# Mutating a minibinder against a bacterial AAA family ATPase

The target is a bacterial AAA family ATPase.

Target sequence: MAERIMIIGSPGSGKSTLARELAAREGLPLFHLDQLYWSAGWVETDKAKWAAQVAELAAQPRWIIDGNYSGTQDVRLARADRVILIDLSPFRCTWRIIKRVLASRGKTRPDMAEGCPERFSLTFLWYVLSFRIRALPRTLEKLEGYNGELVWLGTPHEIAGFLKSEQRLDEDRHE

Starting minibinder: EEERERFRRALRDFLRNFFGVRLFFIEEDEDGVIRISAYFSRDRRSRRRFLRLLRRIRRYLRRNGFPVFDYIYFQ

This is the structural model for those sequences.
Amino acid sequence: MAERIMIIGSPGSGKSTLARELAAREGLPLFHLDQLYWSAGWVETDKAKWAAQVAELAAQPRWIIDGNYSGTQDVRLARADRVILIDLSPFRCTWRIIKRVLASRGKTRPDMAEGCPERFSLTFLWYVLSFRIRALPRTLEKLEGYNGELVWLGTPHEIAGFLKSEQRLDEDRHE
Amino acid sequence: EEERERFRRALRDFLRNFFGVRLFFIEEDEDGVIRISAYFSRDRRSRRRFLRLLRRIRRYLRRNGFPVFDYIYFQ
């Protein structure tokens, strides 16, 4: 039974949803790196300070850490019992993000419209599109020294199959 | 379904003959999702080769309508 679970995947891949469901099932503390990164600072966080914060989290005996942040993956890999890699198509992830942005245009809030320039959005889309080209190969290289369990998921259907396979208490209510 | 069994046999033969795979299991659930469990114990270079080949095999399976996920145990 894994006690330290690392979850990696592109934005738009369902990574955070999977993390929350596993945390509830396994009774593990859940840390979303995206939330902590923004809490630590608005500007690009000092690399040493961010690395120290991630190392402190990874040193705990039980956790689920959701997030890529490739510069700190080695610290998490040294402690992880299980790595869940969500390798959903970057094209699909990008399309899902684009559709969400377009659907919310009719509900544009003043502060969001002001703070979300097009240049800002293109940078994010490029990151999502390049995930398989840049982030995934780098992660696979780091896994060469990893001793533990790797779970590799590539479609929403496969994610659902994984959750069914991991289910021990899921006969309970859904609302 | 005959094609699914042929693919499963090919996958089984790959895992059986890949140097470094010590034990494996292949299962299919009622929704047609294939689960692979494989125990791998070899050097870093062999791991990299295994992961690269598995990535290609997974892409091929998905393209042919066989959703798959795997548990790979590195030791």
């Amino acid at each position: 039974m894994a006690e330290r679970i690392m979850i990696i995947g592109s934005p738009g891949s369902g990574k955070s949803t999977l993390a929350r469901e596993l945390a509830a099932r396994e009774g593990l503390p859940l840390f979303h790196l995206d939330q902590l990164y923004w809490s630590a600072g608005w500007v690009e966080t000092d690399k040493a300070k961010w690395a120290a914060q991630v190392a402190e989290l990874a040193a705990q005996p039980r956790w689920i850490i959701d997030g890529n942040y490739s510069g700190t993956q080695d610290v998490r890999l040294a402690r992880a019992d299980r790595v869940i890699l969500i390798d959903l198509s970057p094209f699909r992830c990008t399309w899902r993000i684009i559709k969400r942005v377009l659907a919310s245009r009719g509900k544009t809030r003043p502060d969001m419209a002001e703070g979300c320039p097009e240049r800002f959005s293109l940078t994010f889309l490029w990151y999502v599109l390049s995930f398989r080209i840049r982030a995934l190969p780098r992660t696979l290289e780091k896994l060469e020294g990893y001793n533990g369990e790797l779970v590799w998921l590539g479609t929403p259907h496969e994610i659902a199959g994984f959750l069914k396979s991991e289910q021990r208490l899921d006969e309970d209510r859904h609302e | 379904e005959e094609e699914r069994e042929r693919f499963r046999r090919a996958l089984r033969d790959f895992l059986r003959n890949f140097f470094g795979v010590r034990l494996f299991f292949i299962e299919e659930d009622e929704d047609g999702v294939i689960r692979i469990s494989a125990y791998f114990s070899r050097d870093r270079r062999s791991r990299r080769r295994f992961l690269r080949l598995l990535r290609r095999i997974r892409r091929y399976l998905r393209r042919n309508g066989f959703p798959v996920f795997d548990y790979i145990y590195f030791q």

The target–binder complexes here are models, so every binding outcome is a prediction rather than a measurement.

Mutant 1. What happens with R55Y in the binder's second helix and V68K in its third strand? Prediction: affinity is lower than for the starting design. R55 originally rests against the target's W152, while V68 uses its backbone to hydrogen-bond to the target's E158. The mutant cannot be placed reliably on the target, so its contacts are unknown and neither mutation can be singled out. The starting design stays.

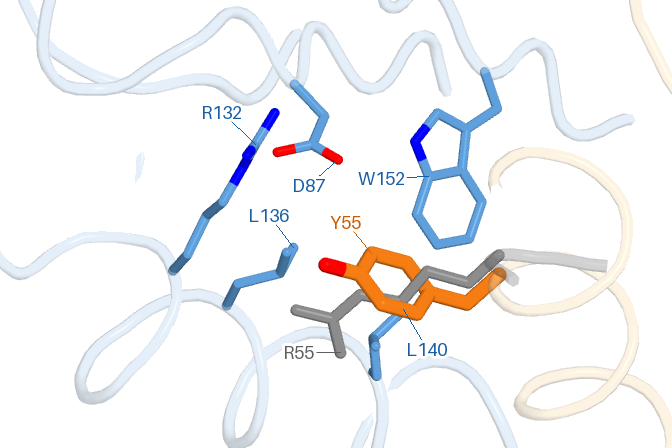
R55Y near the target's R132, L136 and W152, with the old side chain in gray, the new one in orange and target residues in blue. Dashes in these pictures mark polar contacts in a single prediction; the text counts only contacts that most of the models share.

Mutant 2. How does the binder respond to R62H in the second helix together with P67D in the third strand? Prediction: computed binding goes up. H62 trades arginine's salt bridge with the target's E158 for a hydrogen bond, and lies against the target's G154, T155 and E158. D67 keeps proline's contact with the target's H157 and E158 and adds hydrogen bonds to T155 and H157. These short polar side chains seem to suit the patch well enough to offset placing D67 near the negative E158. Elsewhere, the binder's L54 meets the target's W152, and its R55 bonds to the backbone of the target's R132. Both mutations carry forward in the best design so far.

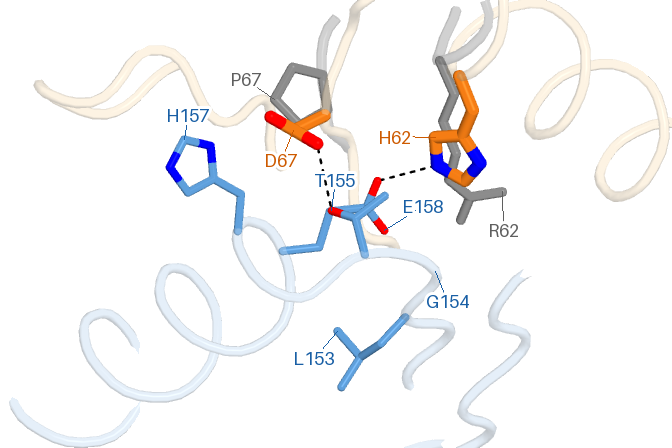
R62H and P67D beside the target's G154, T155, H157 and E158.

Mutant 3. What does adding a hydroxyl do, through F74Y at the end of the binder's third strand? Prediction: affinity falls sharply relative to the best design so far. F74 nestles against the target's Y146 and L150, with a backbone hydrogen bond to its G148. Modeling finds no dependable arrangement with tyrosine. The site may lack the room, or the polar partner, that a hydroxyl needs. F74 is retained.

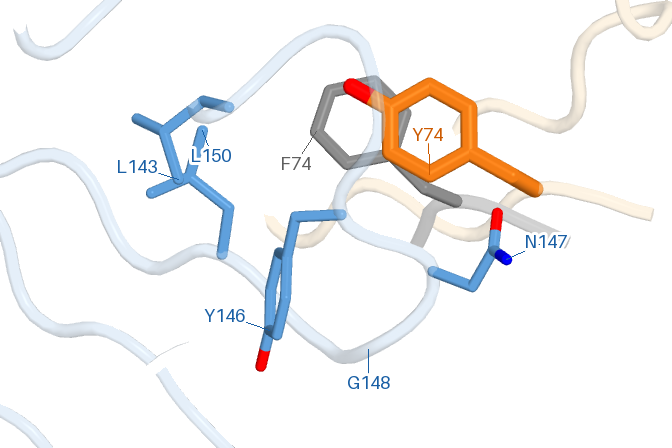
F74Y with the target's Y146, G148 and L150.

Mutant 4. What comes of R44S and L51Q, both in the binder's second helix? Prediction: the modeled interface deteriorates badly. In the best design so far, R44 leans on the target's G145, and L51 only grazes its L140, L143, L150 and W152. The mutant's position on the target is uncertain. A polar glutamine may be unwelcome among those hydrophobic residues, but shortening R44 could also be responsible. Neither mutation is kept.

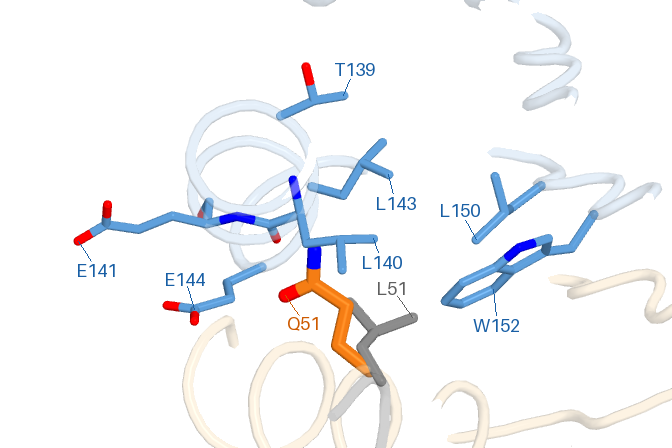
L51Q, overlaid on the earlier design's pose, among the target's L140, L143, L150 and W152.

Mutant 5. How do the conservative mutations R55K, in the second helix, and Y73F, in the third strand, compare? Prediction: computed binding is essentially unchanged. K55 still lies against the target's W152 but lacks arginine's hydrogen bond to the backbone of the target's R132. Likewise, F73 stays in contact with the target's E149 but has no hydroxyl to bond with it. This suggests the packing matters more than these hydrogen bonds, although opposing effects could be canceling. The best design so far keeps R55 and Y73.

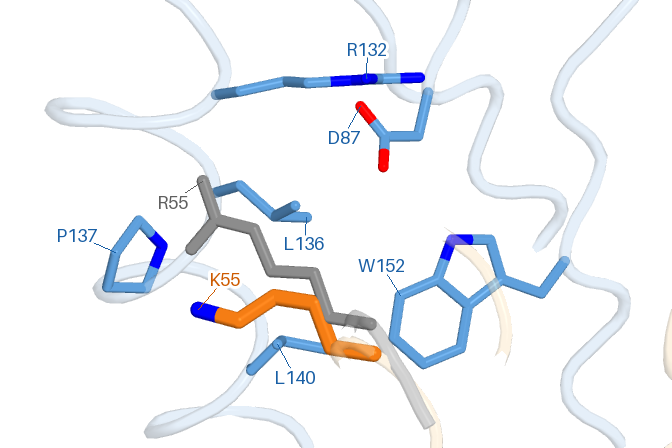
R55K near the target's R132 and W152.

Mutant 6. What follows from the tyrosine mutations R47Y, in the second helix, and D67Y, in the third strand? Prediction: affinity is much lower. R47 hydrogen-bonds to the target's N147 and to the backbone of its E144 and Y146, while D67 bonds to the target's T155 and H157. No trustworthy complex emerges for the mutant. A rigid ring probably struggles to reproduce either set of polar contacts, but the cost cannot be divided between the positions. Both mutations are dropped.

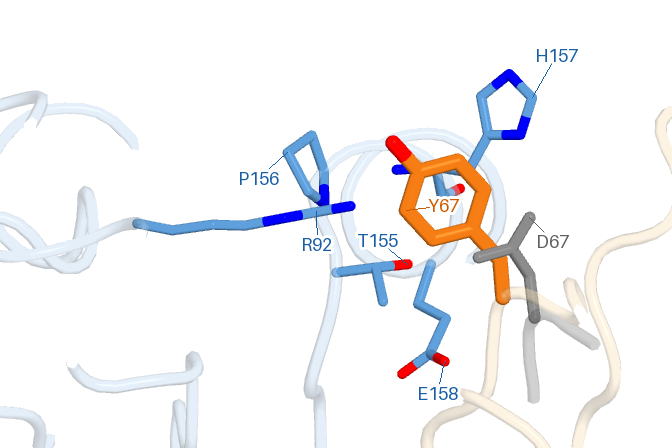
D67Y, overlaid on the earlier design's pose, by the target's T155, H157 and E158.

Mutant 7. And R59Y in the second helix, paired with D70V in the third strand? Prediction: the modeled interface improves. R59 has no lasting contact with the target, whereas Y59 packs against the target's D87 and R132 and hydrogen-bonds to them. Tyrosine offers a broad ring and a hydroxyl without bringing a positive charge near R132. V70 preserves aspartate's backbone pairing with the target's W152, and valine's preference for strands may steady it. Either mutation could contribute, and both join the best design so far.

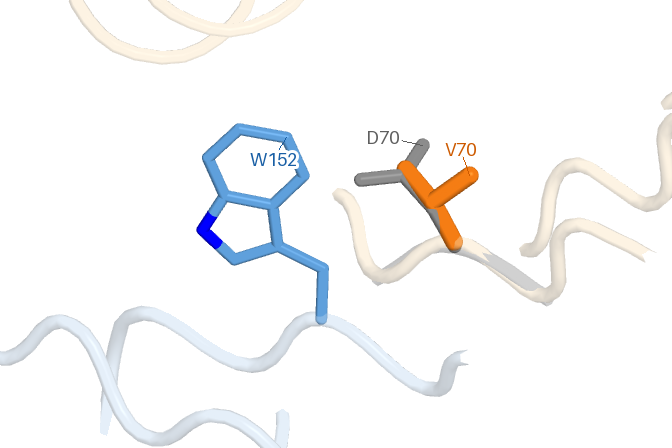
D70V alongside the target's W152.

Mutant 8. What is the effect of combining R47Y with L54G in the second helix? Prediction: computed binding goes down steeply. Y47 merely brushes the target's L140, L143 and E144, and arginine's hydrogen bonds are gone. G54 has almost none of leucine's contact with the target's W152, and glycine also tends to loosen helices. The binder's R55 gains a salt bridge to the target's D87, but its F74 loses the backbone bond to the target's G148. Both mutations remove contacts, so both may share in the loss, and neither is kept.

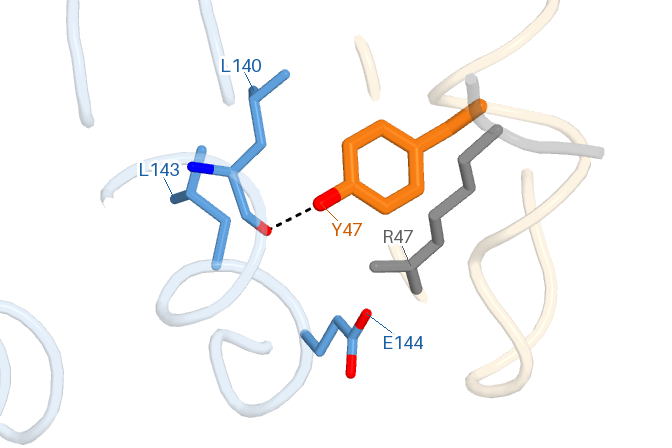
R47Y near the target's L140, L143 and E144, with the old binder overlaid on the new pose.

Mutant 9. How does the design fare with R47E and Y59S, again in the second helix? Prediction: affinity drops a long way. The mutant has no reliable placement, so any explanation rests on the old contacts. Glutamate cannot donate hydrogen bonds to the target's backbone as R47 does, and it would bring a negative charge toward the target's E144. Serine is probably too short to span the target's D87 and R132 as Y59 does. R47 and Y59 remain.

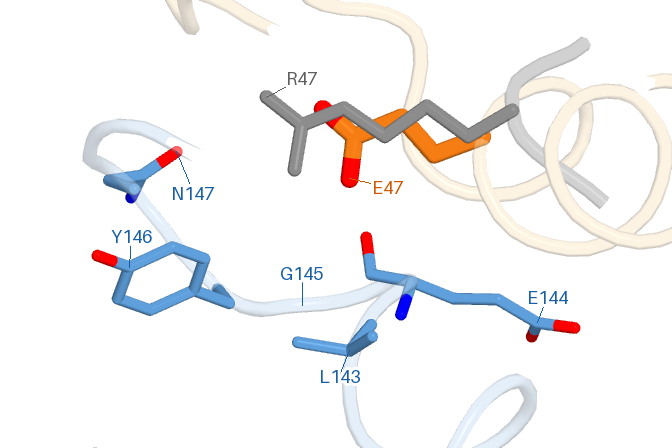
R47E, overlaid on the earlier design's pose, next to the target's E144, Y146 and N147.

Mutant 10. What about D29S in the binder's first strand with D67E in its third? Prediction: affinity is far lower. D29 only skims the target's G161 and K164, and S29 makes no steady contact. E67 keeps the hydrogen bonds to the target's T155 and H157, so the mutated sites alone explain little. Nearby, however, the binder's E30 loses its salt bridge to the target's K164, and its H62 stops packing against the target's E158. The longer glutamate or the missing charge at 29 may unsettle these neighbors. Both mutations are discarded.

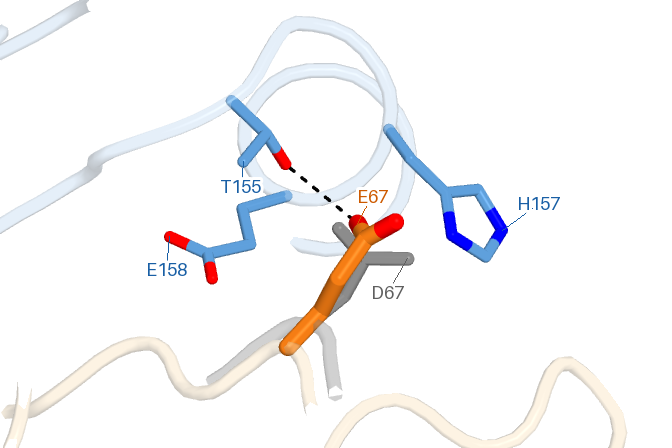
D67E with the target's T155, H157 and E158.

Mutant 11. What does F74I, an aliphatic side chain at the end of the third strand, do? Prediction: the modeled interface deteriorates severely. As with tyrosine here, the complex cannot be modeled with confidence. Isoleucine is hydrophobic, but its branched shape probably cannot copy the fit of a flat ring against the target's Y146 and L150. Taken together, the two mutants suggest that this site is selective for phenylalanine, which stays.

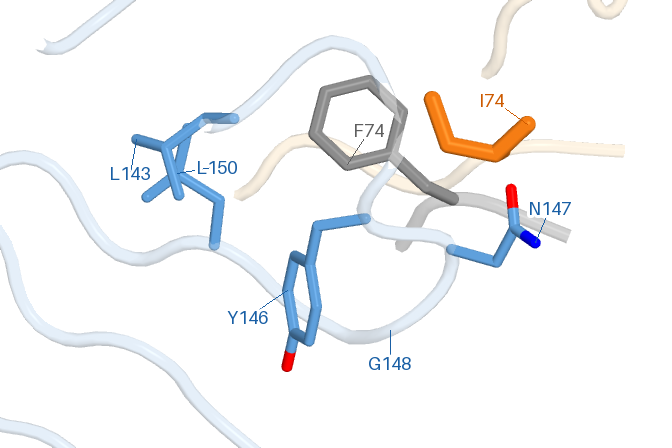
F74I near the target's Y146, G148 and L150.

Mutant 12. Where do L54F in the second helix and V68S in the third strand take the design? Prediction: computed binding goes down. Despite its size, F54 fails to hold leucine's contact with the target's W152. S68 keeps the backbone hydrogen bond to the target's E158, but the binder's V33 and F69 no longer pack against that residue. The ring may fit poorly, or serine may support the strand less well than valine. L54 and V68 are retained.

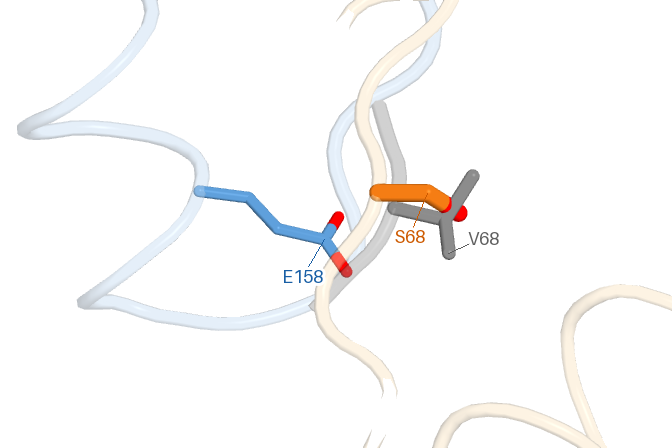
V68S beside the target's E158.

Mutant 13. What happens with R35Y alone, in the binder's second strand? Prediction: affinity falls markedly. R35 hydrogen-bonds to the target's S165, while Y35 bonds to the backbone of the target's G161 instead. The binder's H62 also loses its packing against the target's E158. These modest changes do not fully explain so large a drop, though the bulky ring or the lost positive charge may play a part. The mutation is not kept.

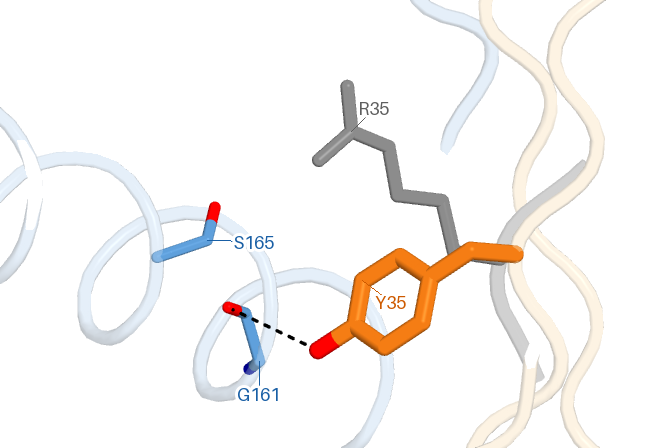
R35Y with the target's G161 and S165.

Mutant 14. How does F69M, in the third strand, change things? Prediction: affinity rises. M69 touches the same target residues as phenylalanine: L153, E158, G161 and F162. A flexible hydrophobic chain may settle among them more comfortably than a rigid ring. The binder's R58 also gains a salt bridge to the target's D87. Meanwhile, the binder's R35 loses its hydrogen bond to the target's S165, which suggests that bond is dispensable. F69M becomes part of the best design so far.

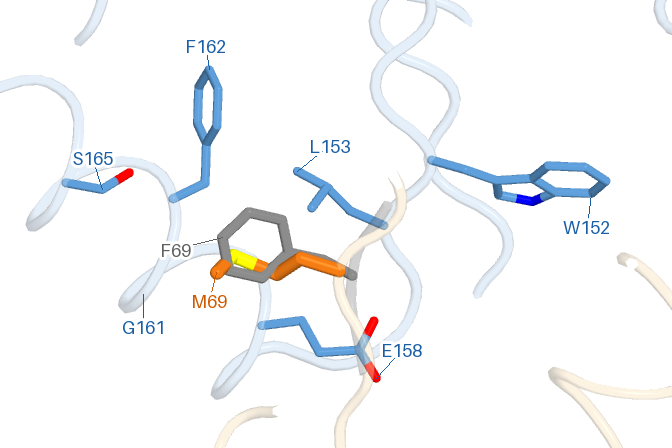
F69M among the target's L153, E158, G161 and F162.

Mutant 15. What is the result of I72S, farther along the same strand? Prediction: computed binding goes down substantially. S72 preserves the backbone pairing with the target's L150 but loses isoleucine's packing against it. The binder's R47 also lets go of the target's E144 and N147. Backbone pairing alone appears insufficient here, and the hydrophobic side chain may help hold the neighboring helix in position. I72 stays.

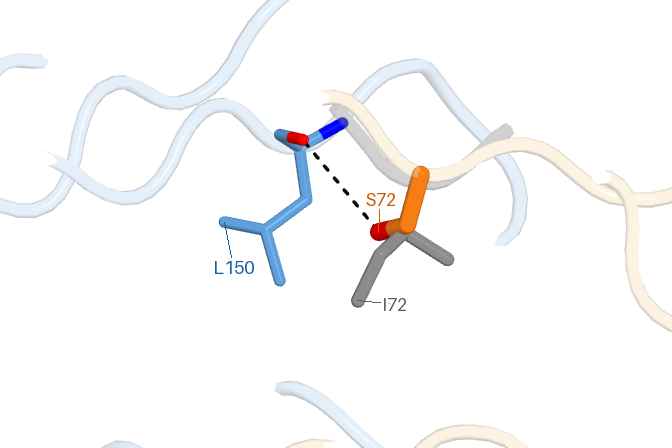
I72S next to the target's L150.

The best design overall is mutant 14, which carries R59Y, R62H, P67D, F69M and D70V. Its interface is modeled with confidence, and its predicted affinity is much higher than that of the starting design.

Final sequence: EEERERFRRALRDFLRNFFGVRLFFIEEDEDGVIRISAYFSRDRRSRRRFLRLLRRIRYYLHRNGFDVMVYIYFQ

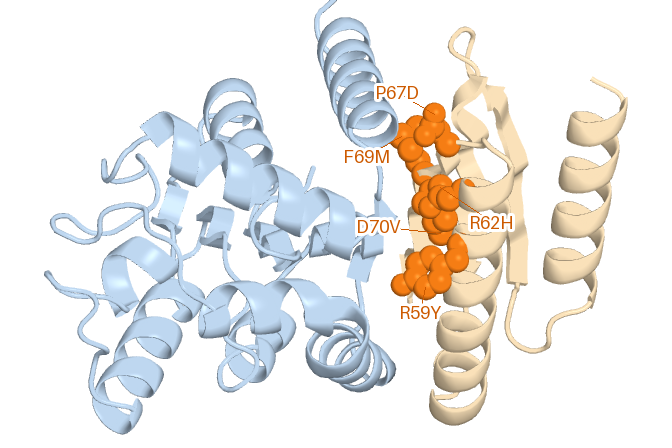
The final complex, with the target in pale blue, the binder in pale orange and side chains that differ from the start as orange spheres.

The predictions favor a binder whose third strand pairs with the target's G148, L150 and W152 through backbone bonds at positions 74, 72 and 70. That strand does best with phenylalanine at 74, a hydrophobic isoleucine at 72 and a flexible methionine at 69. Valine at 70 and a short aspartate at 67, facing the target's T155 and H157, are also favored, though each arrives with a partner mutation.

Along the binder's second helix, the models favor arginine at 47 for the target's E144 to N147, leucines at 51 and 54 against its W152, tyrosine at 59 for its D87 and R132, and histidine at 62 for its E158. The evidence for these comes from paired mutations. The binder's acidic E30 and D31 complement the target's K164, while lysine at 55 and phenylalanine at 73 are tolerated together.

The clearest changes to avoid are F74Y, F74I, I72S and R35Y, each predicted to weaken binding greatly on its own. Replacing R47 or enlarging D67 also looks risky, since every mutant that does so has much lower predicted affinity.